The target was 6-phosphogluconolactonase from Actinomycetes, an enzyme of the pentose phosphate pathway. Its binding site consisted mostly of loops rich in proline, histidine and aspartate, bordered by a helix presenting a glutamate and two alanines.

Target sequence: MTADPRVVVHPDKQSLADAAAARLVTALLDAQTRNPEAQVALTGGSMGSAIIASVLRTPGRSAVDWSRVRVWWGDERYLPAGDPDRNDTQNDEAGLSALGLDPAKVHRVAGPDASDTAEASAQAYGESIREHGQKAWDVVLFGVGPDGHVASLFPHHPAQREADAIAVAVHDSPKPPPDRVSLTFECFERSHEVWFLVAGSDKAEAVAAALAPGAHRWDVPAAGPRGTDATLWLVDADAASALG

The binder was a 125-residue nanobody, numbered here sequentially rather than by an antibody scheme.

Starting sequence: QVQLVESGGGLVQPGGSLRLSCAASGFPFSLINMNWVRQPPGKGLEWVSDIGNGGDYTTYADSVEGRFTIIRDNDKKMVYLQMTSLKTEDTAVYYCARGWKIRRGGKIYLDLDYEGQGTQVTVSS

Backbone model:
Amino acid sequence: MTADPRVVVHPDKQSLADAAAARLVTALLDAQTRNPEAQVALTGGSMGSAIIASVLRTPGRSAVDWSRVRVWWGDERYLPAGDPDRNDTQNDEAGLSALGLDPAKVHRVAGPDASDTAEASAQAYGESIREHGQKAWDVVLFGVGPDGHVASLFPHHPAQREADAIAVAVHDSPKPPPDRVSLTFECFERSHEVWFLVAGSDKAEAVAAALAPGAHRWDVPAAGPRGTDATLWLVDADAASALG
Amino acid sequence: QVQLVESGGGLVQPGGSLRLSCAASGFPFSLINMNWVRQPPGKGLEWVSDIGNGGDYTTYADSVEGRFTIIRDNDKKMVYLQMTSLKTEDTAVYYCARGWKIRRGGKIYLDLDYEGQGTQVTVSS
Repeated sequence: MTADPRVVVHPDKQSLADAAAARLVTALLDAQTRNPEAQVALTGGSMGSAIIASVLRTPGRSAVDWSRVRVWWGDERYLPAGDPDRNDTQNDEAGLSALGLDPAKVHRVAGPDASDTAEASAQAYGESIREHGQKAWDVVLFGVGPDGHVASLFPHHPAQREADAIAVAVHDSPKPPPDRVSLTFECFERSHEVWFLVAGSDKAEAVAAALAPGAHRWDVPAAGPRGTDATLWLVDADAASALG
Repeated sequence: QVQLVESGGGLVQPGGSLRLSCAASGFPFSLINMNWVRQPPGKGLEWVSDIGNGGDYTTYADSVEGRFTIIRDNDKKMVYLQMTSLKTEDTAVYYCARGWKIRRGGKIYLDLDYEGQGTQVTVSS
């Protein structure tokens, strides 16, 4: 059984990032009372970086034992380590590398410099999750594209139908770069909390479509993921502007 | 209900031009990647072109590149195929479709949803 979506509208992008960061600190701290670690799946995009920058500025962030936070990404661009278009590079630049994480608990997706193919990278990433992951994610963070995609799971894309894999290679992404590694919907189903972080008027149609009655992930991927404990749509006023 | 309605086909001489239209309804059109495919007489489906949800990204089959242009109008929920310099090899039933041309293991696969009746294009002198 999953939690119904709850929409929280913030005045602007910065207010959203700051509020979500405070919420994340609390969620990670709570997770650490239940388990030896807190495990989070991060996202790219401007909101994925903005929440990290806001965590670094959150006065209470030291309440979290950052050495017991295990970090994964919901998707990654299939590019060499350090490439500025990688999600992990952008998150590092936003402040992820300054949080005091244990480097052995930061699980980066292999690029072409460390894998023969995107398929091999996806297989290795899935094996790492099987070895080091928990029964369920404590928090999964999603950005949402103007097309309603989450991670690298695009509308009507066959990657959405991968039922037996934790991670898959995705080819022919509509936005550069074309090759990605993504966790599957089936992987995301095992989540305590799922948060959608969405800012800007260019997202308003996608937000409205994902929350519409009868929305299906095949048409609108953001309509798919739900947490068992919480499903949060953390949006700014512009992204909420098409909600009735 | 999902509908894709193709129109604009006809009989045209080699070197001529046609503009095909596809009217879409029943799904969140502006979020969805759209394609043109065709079925020549006695042959299977061939992918022709695709266009991303924002209209910024287009690709074309080698056989039509430079001659065909795919366009979308999200406000009107329309996809168009502007065809020029038509050849007899372009004779086919043309369909618009949702979904993806996927490269897997060096091969190209079509994972497309076909809902319309198509529109016939005949190029002959």

All structures and outcomes were computed rather than measured, with effects on binding inferred from models of the complex.

The first variant put histidine in place of the binder's Lys101, and predicted binding was weaker. The lysine had only grazed target Asp172, yet the variant could not be placed reliably on the target. So slight a contact did not explain the loss.

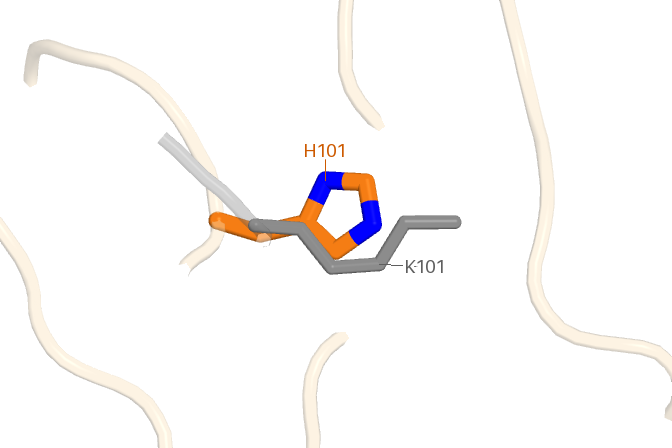
Histidine (orange) in place of Lys101 (gray), laid onto the earlier pose, with no target residue (blue in other close-ups) near enough to draw. Each close-up shows one of several predicted models, with close polar atoms joined by dashes; the text follows the consensus of the predictions, so the two can differ.

Lysine in place of Ser30 lowered predicted affinity. The serine had hydrogen-bonded to target Glu205, and with lysine no dependable binding mode emerged. Although its charge complements glutamate, the long side chain may have fitted poorly where a short hydroxyl sufficed.

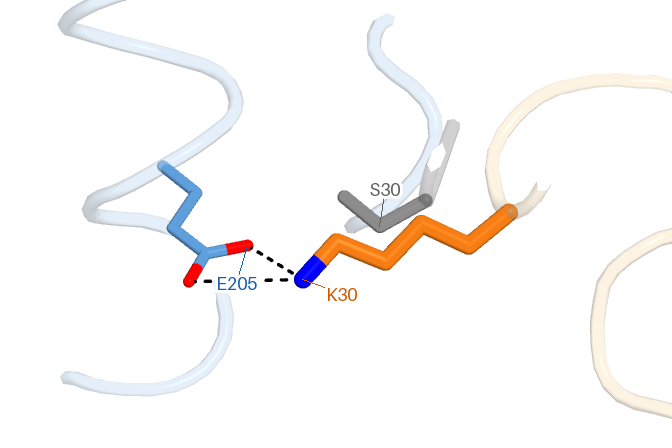
Lysine in place of Ser30, beside target Glu205.

With asparagine in place of Gly52, predicted affinity was higher, and this variant became the running best. Glycine had made no steady contact, whereas asparagine just reached target Pro174. It may have filled a little space or steadied its own loop.

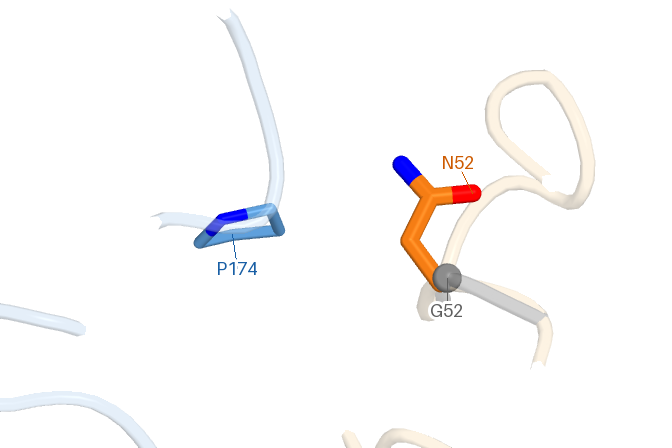
Asparagine in place of Gly52, beside target Pro174.

Leucines in place of both Arg98 and Trp100 made predicted binding far weaker. Arg98 had lain against target His156 and hydrogen-bonded to it, while Trp100 had bonded to the target's Pro155 backbone and rested on His157 and Pro174. Leucine side chains can form neither bond, which may explain why no convincing complex resulted, but the two edits could not be judged separately.

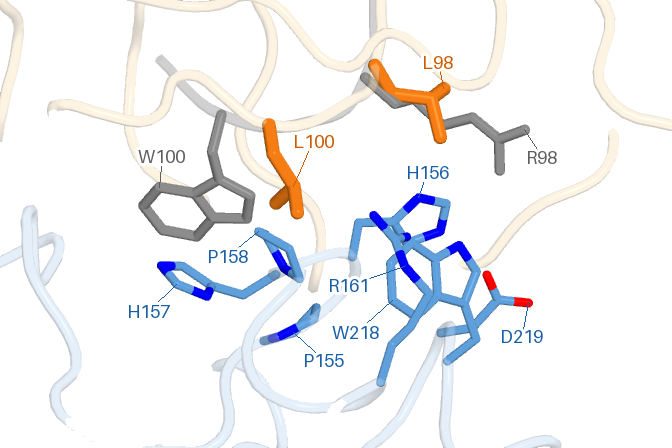
Leucines in place of Arg98 and Trp100, laid onto the earlier pose, with target Pro155, His156, His157 and Asp219.

Leucine in place of Asn52, together with glutamate in place of Asp113, was expected to hurt greatly. Asn52 had brushed target Pro174, and Asp113 target His156 and Trp218, while the variant had no reliable placement. These light contacts did not reveal which edit was responsible.

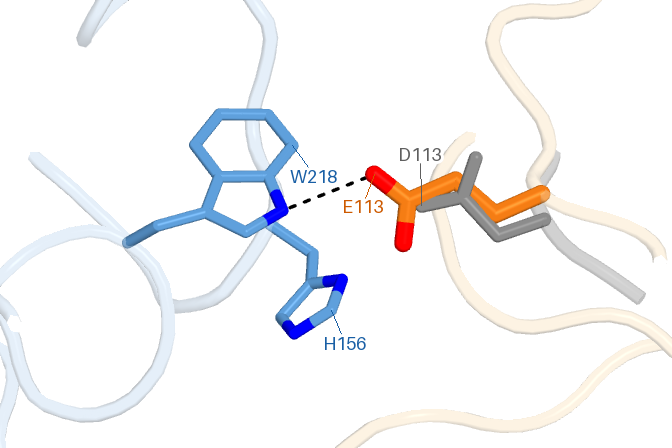
Glutamate in place of Asp113, with target His156 and Trp218.

Histidine in place of Arg103 left predicted affinity about the same, so arginine stayed. Both residues hydrogen-bonded to target Asp172 through their backbone, which requires no particular side chain. Histidine added packing and another hydrogen bond to that aspartate, to no evident benefit.

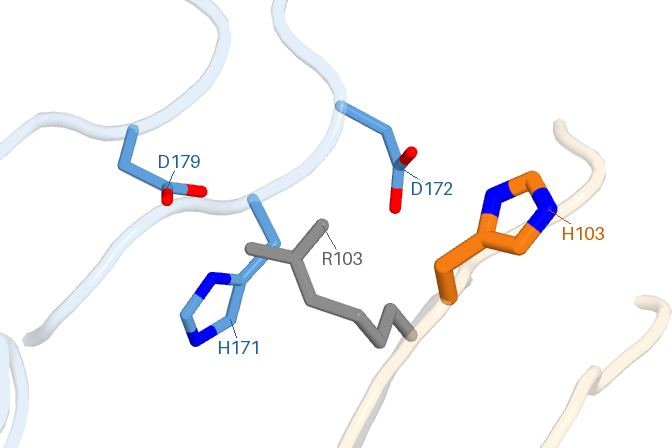
Histidine in place of Arg103, with target His171, Asp172 and Asp179.

Phenylalanine in place of Asp111 strengthened predicted binding and was carried forward. The aspartate had touched target Pro158 and formed a salt bridge with target Arg161. Phenylalanine kept only the proline contact, but an aromatic face suits a proline ring, and that pairing apparently outweighed the lost charge interaction.

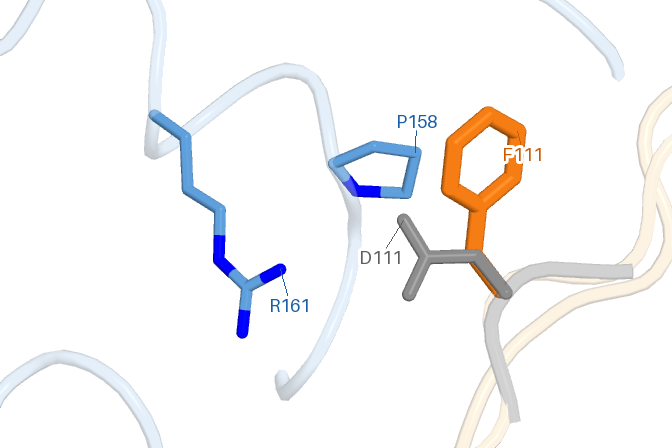
Phenylalanine in place of Asp111, with target Pro158 and Arg161.

With tyrosine in place of Lys101, predicted affinity was much lower. The lysine's glancing contact with target Asp172 again did little to explain why the modelled complex became uncertain. Since histidine had also fared poorly, this loop position may have needed a flexible, charged side chain more than a ring.

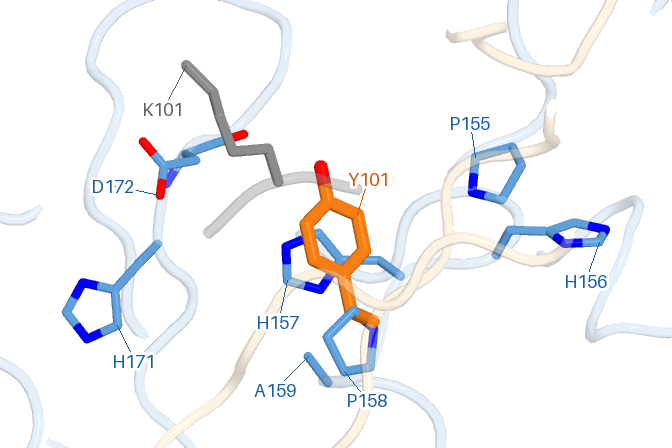
Tyrosine in place of Lys101, laid onto the earlier pose, with target Pro155 through Ala159, His171 and Asp172.

Leucine in place of Phe111 gave far weaker predicted binding. Phenylalanine had sat against target Pro158, whereas the leucine variant found no settled position. Hydrophobicity alone seemed insufficient here, which pointed to the flat ring as the useful feature.

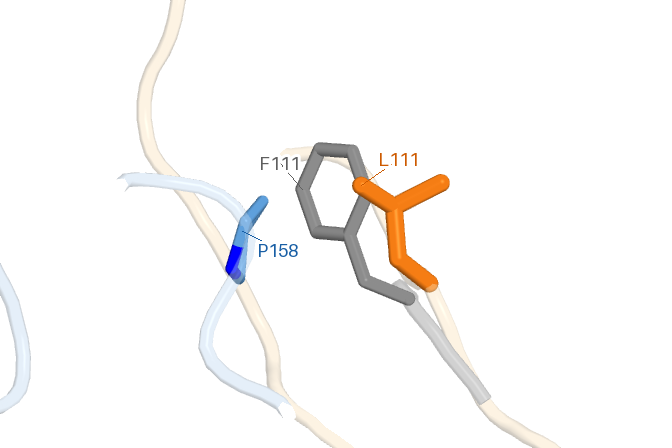
Leucine in place of Phe111, beside target Pro158.

Tyrosine in place of Ile102 was expected to hurt badly. Isoleucine had leaned on target His157, and tyrosine left no trustworthy complex to inspect. The larger, more polar side chain may not have fitted against this loop.

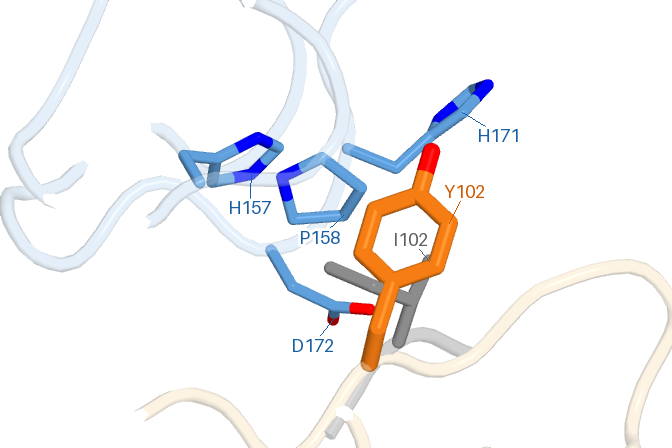
Tyrosine in place of Ile102, with target His157, Pro158, His171 and Asp172.

Putting tyrosine in place of Leu31 sharply lowered predicted affinity. Leucine had nestled among target Asp147, Ala206 and Val220, but the variant's placement was uncertain. Either the ring's bulk or its hydroxyl could have been unwelcome in this partly nonpolar patch.

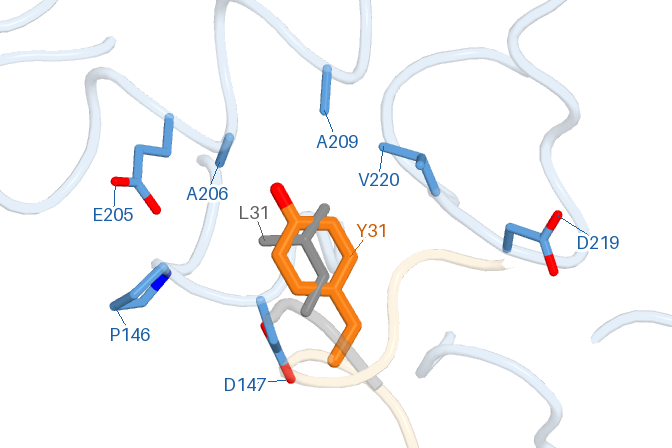
Tyrosine in place of Leu31, with target Asp147, Glu205, Ala206, Ala209 and Val220.

Phenylalanine in place of Leu31, combined with lysine in place of Arg103, gave higher predicted affinity, and both edits entered the running best. Phe31 kept leucine's contacts and also reached target Glu205 and Ala209. Lys103 lost the backbone bond to target Asp172 and merely skimmed target Ser173. Elsewhere, binder Trp100 gained contact with target Asp172, and binder Asn53 stopped packing against target Asp147.

Fuller packing at position 31 was a plausible cause, although neither edit was tested alone. The patch evidently had room for a ring, suggesting that tyrosine's difficulty had been its hydroxyl.

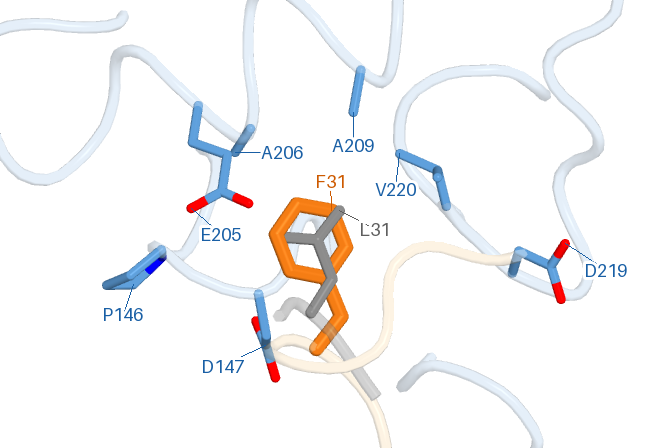
Phenylalanine in place of Leu31, with target Asp147, Glu205, Ala206, Ala209 and Val220.

For valine in place of Phe31 with aspartate in place of Trp100, predicted binding was much weaker. Phe31 had covered its patch, and Trp100 had spanned target Phe154, His156, His157, Asp172 and Pro174 while bonding to the Pro155 backbone. No credible complex remained. Both edits removed considerable packing surface, and either might have caused the loss.

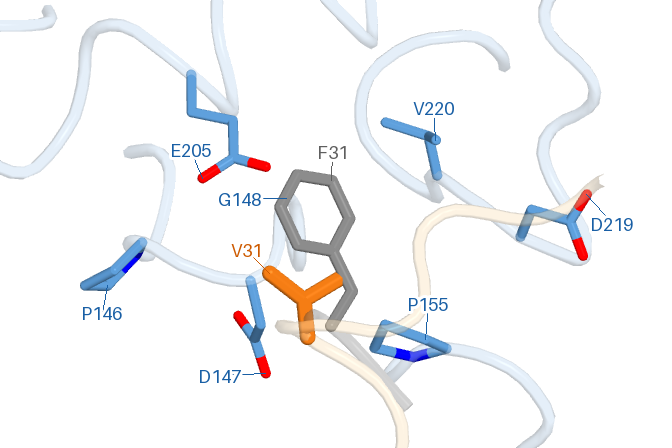
Valine in place of Phe31, laid onto the earlier pose, with target Asp147, Glu205 and Val220.

Leucine in place of Phe31, paired with serine in place of Asn53, lowered predicted affinity. Leucine retained target Asp147, Ala206 and Val220 but fell short of Glu205 and Ala209. Serine hardly reached target Asp147, to which Asn53 had hydrogen-bonded, and binder Asp113 lost its bond to target Trp218. Both shorter side chains may have contributed.

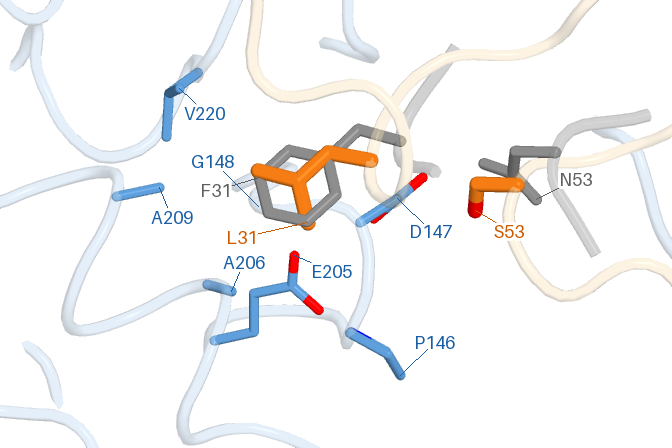
Leucine in place of Phe31 and serine in place of Asn53, with target Asp147, Glu205, Ala206, Ala209 and Val220.

Histidine in place of Phe31 and asparagine in place of Ile102 were together expected to hurt severely. Phe31 had lain across the patch around target Ala206, and Ile102 against target His157, Pro158 and His171. The variant had no well-defined binding mode, perhaps because both hydrophobic side chains had become polar.

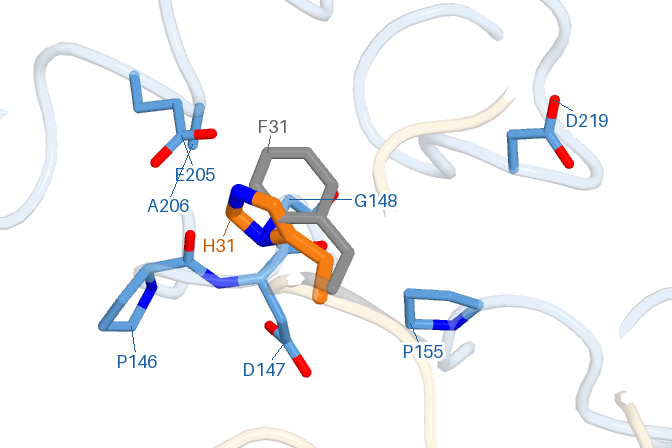
Histidine in place of Phe31 in the doubly edited variant, laid onto the earlier pose, with target Asp147, Glu205 and Ala206.

With histidine in place of Phe31 as the only edit, predicted affinity was far lower. Even with Ile102 intact, the nanobody could not be positioned with confidence. The smaller, polar ring was probably a poor substitute against target Ala206, Ala209 and Val220.

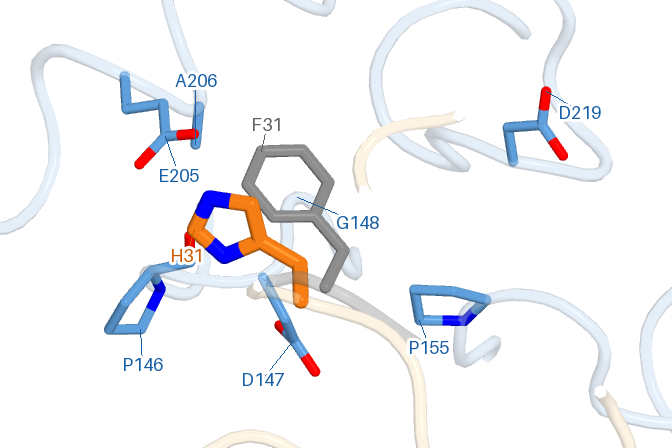
Histidine in place of Phe31, laid onto the earlier pose, with target Asp147, Glu205 and Ala206.

The best design overall carried phenylalanine in place of Leu31, asparagine in place of Gly52, lysine in place of Arg103 and phenylalanine in place of Asp111. Its predicted binding was far stronger than that of the start, although confidence in the modelled interface was only moderate.

Final sequence: QVQLVESGGGLVQPGGSLRLSCAASGFPFSFINMNWVRQPPGKGLEWVSDINNGGDYTTYADSVEGRFTIIRDNDKKMVYLQMTSLKTEDTAVYYCARGWKIKRGGKIYLFLDYEGQGTQVTVSS

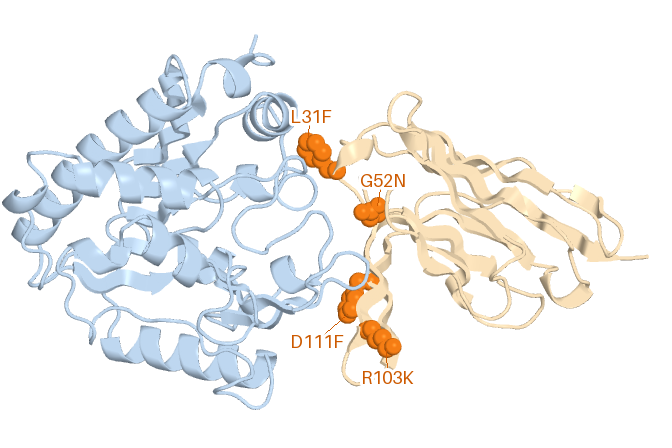
The final complex, with the target pale blue, the binder pale orange and the side chains that differ from the start as orange spheres.

The predictions favored a binder with three aromatic contacts: Phe31 on the target's Ala206, Ala209 and Val220 patch, Trp100 across its histidine and proline loops, and Phe111 on its Pro158, where Ile102 added compact hydrophobic packing. Around these, the favored design held polar partners: Ser30 for target Glu205, Asn53 for target Asp147, Arg98 for target His156 and Asp219, and Asp113 for target His156 and Trp218. The evidence for Trp100, Asn53, Arg98 and Asp113 came only from contacts and paired edits.

The models also preferred asparagine to glycine at binder position 52 and lysine at 101, while 103 appeared tolerant. They disfavored polar rings at 31, rings at 101, tyrosine at 102, lysine at 30 and leucine at 111.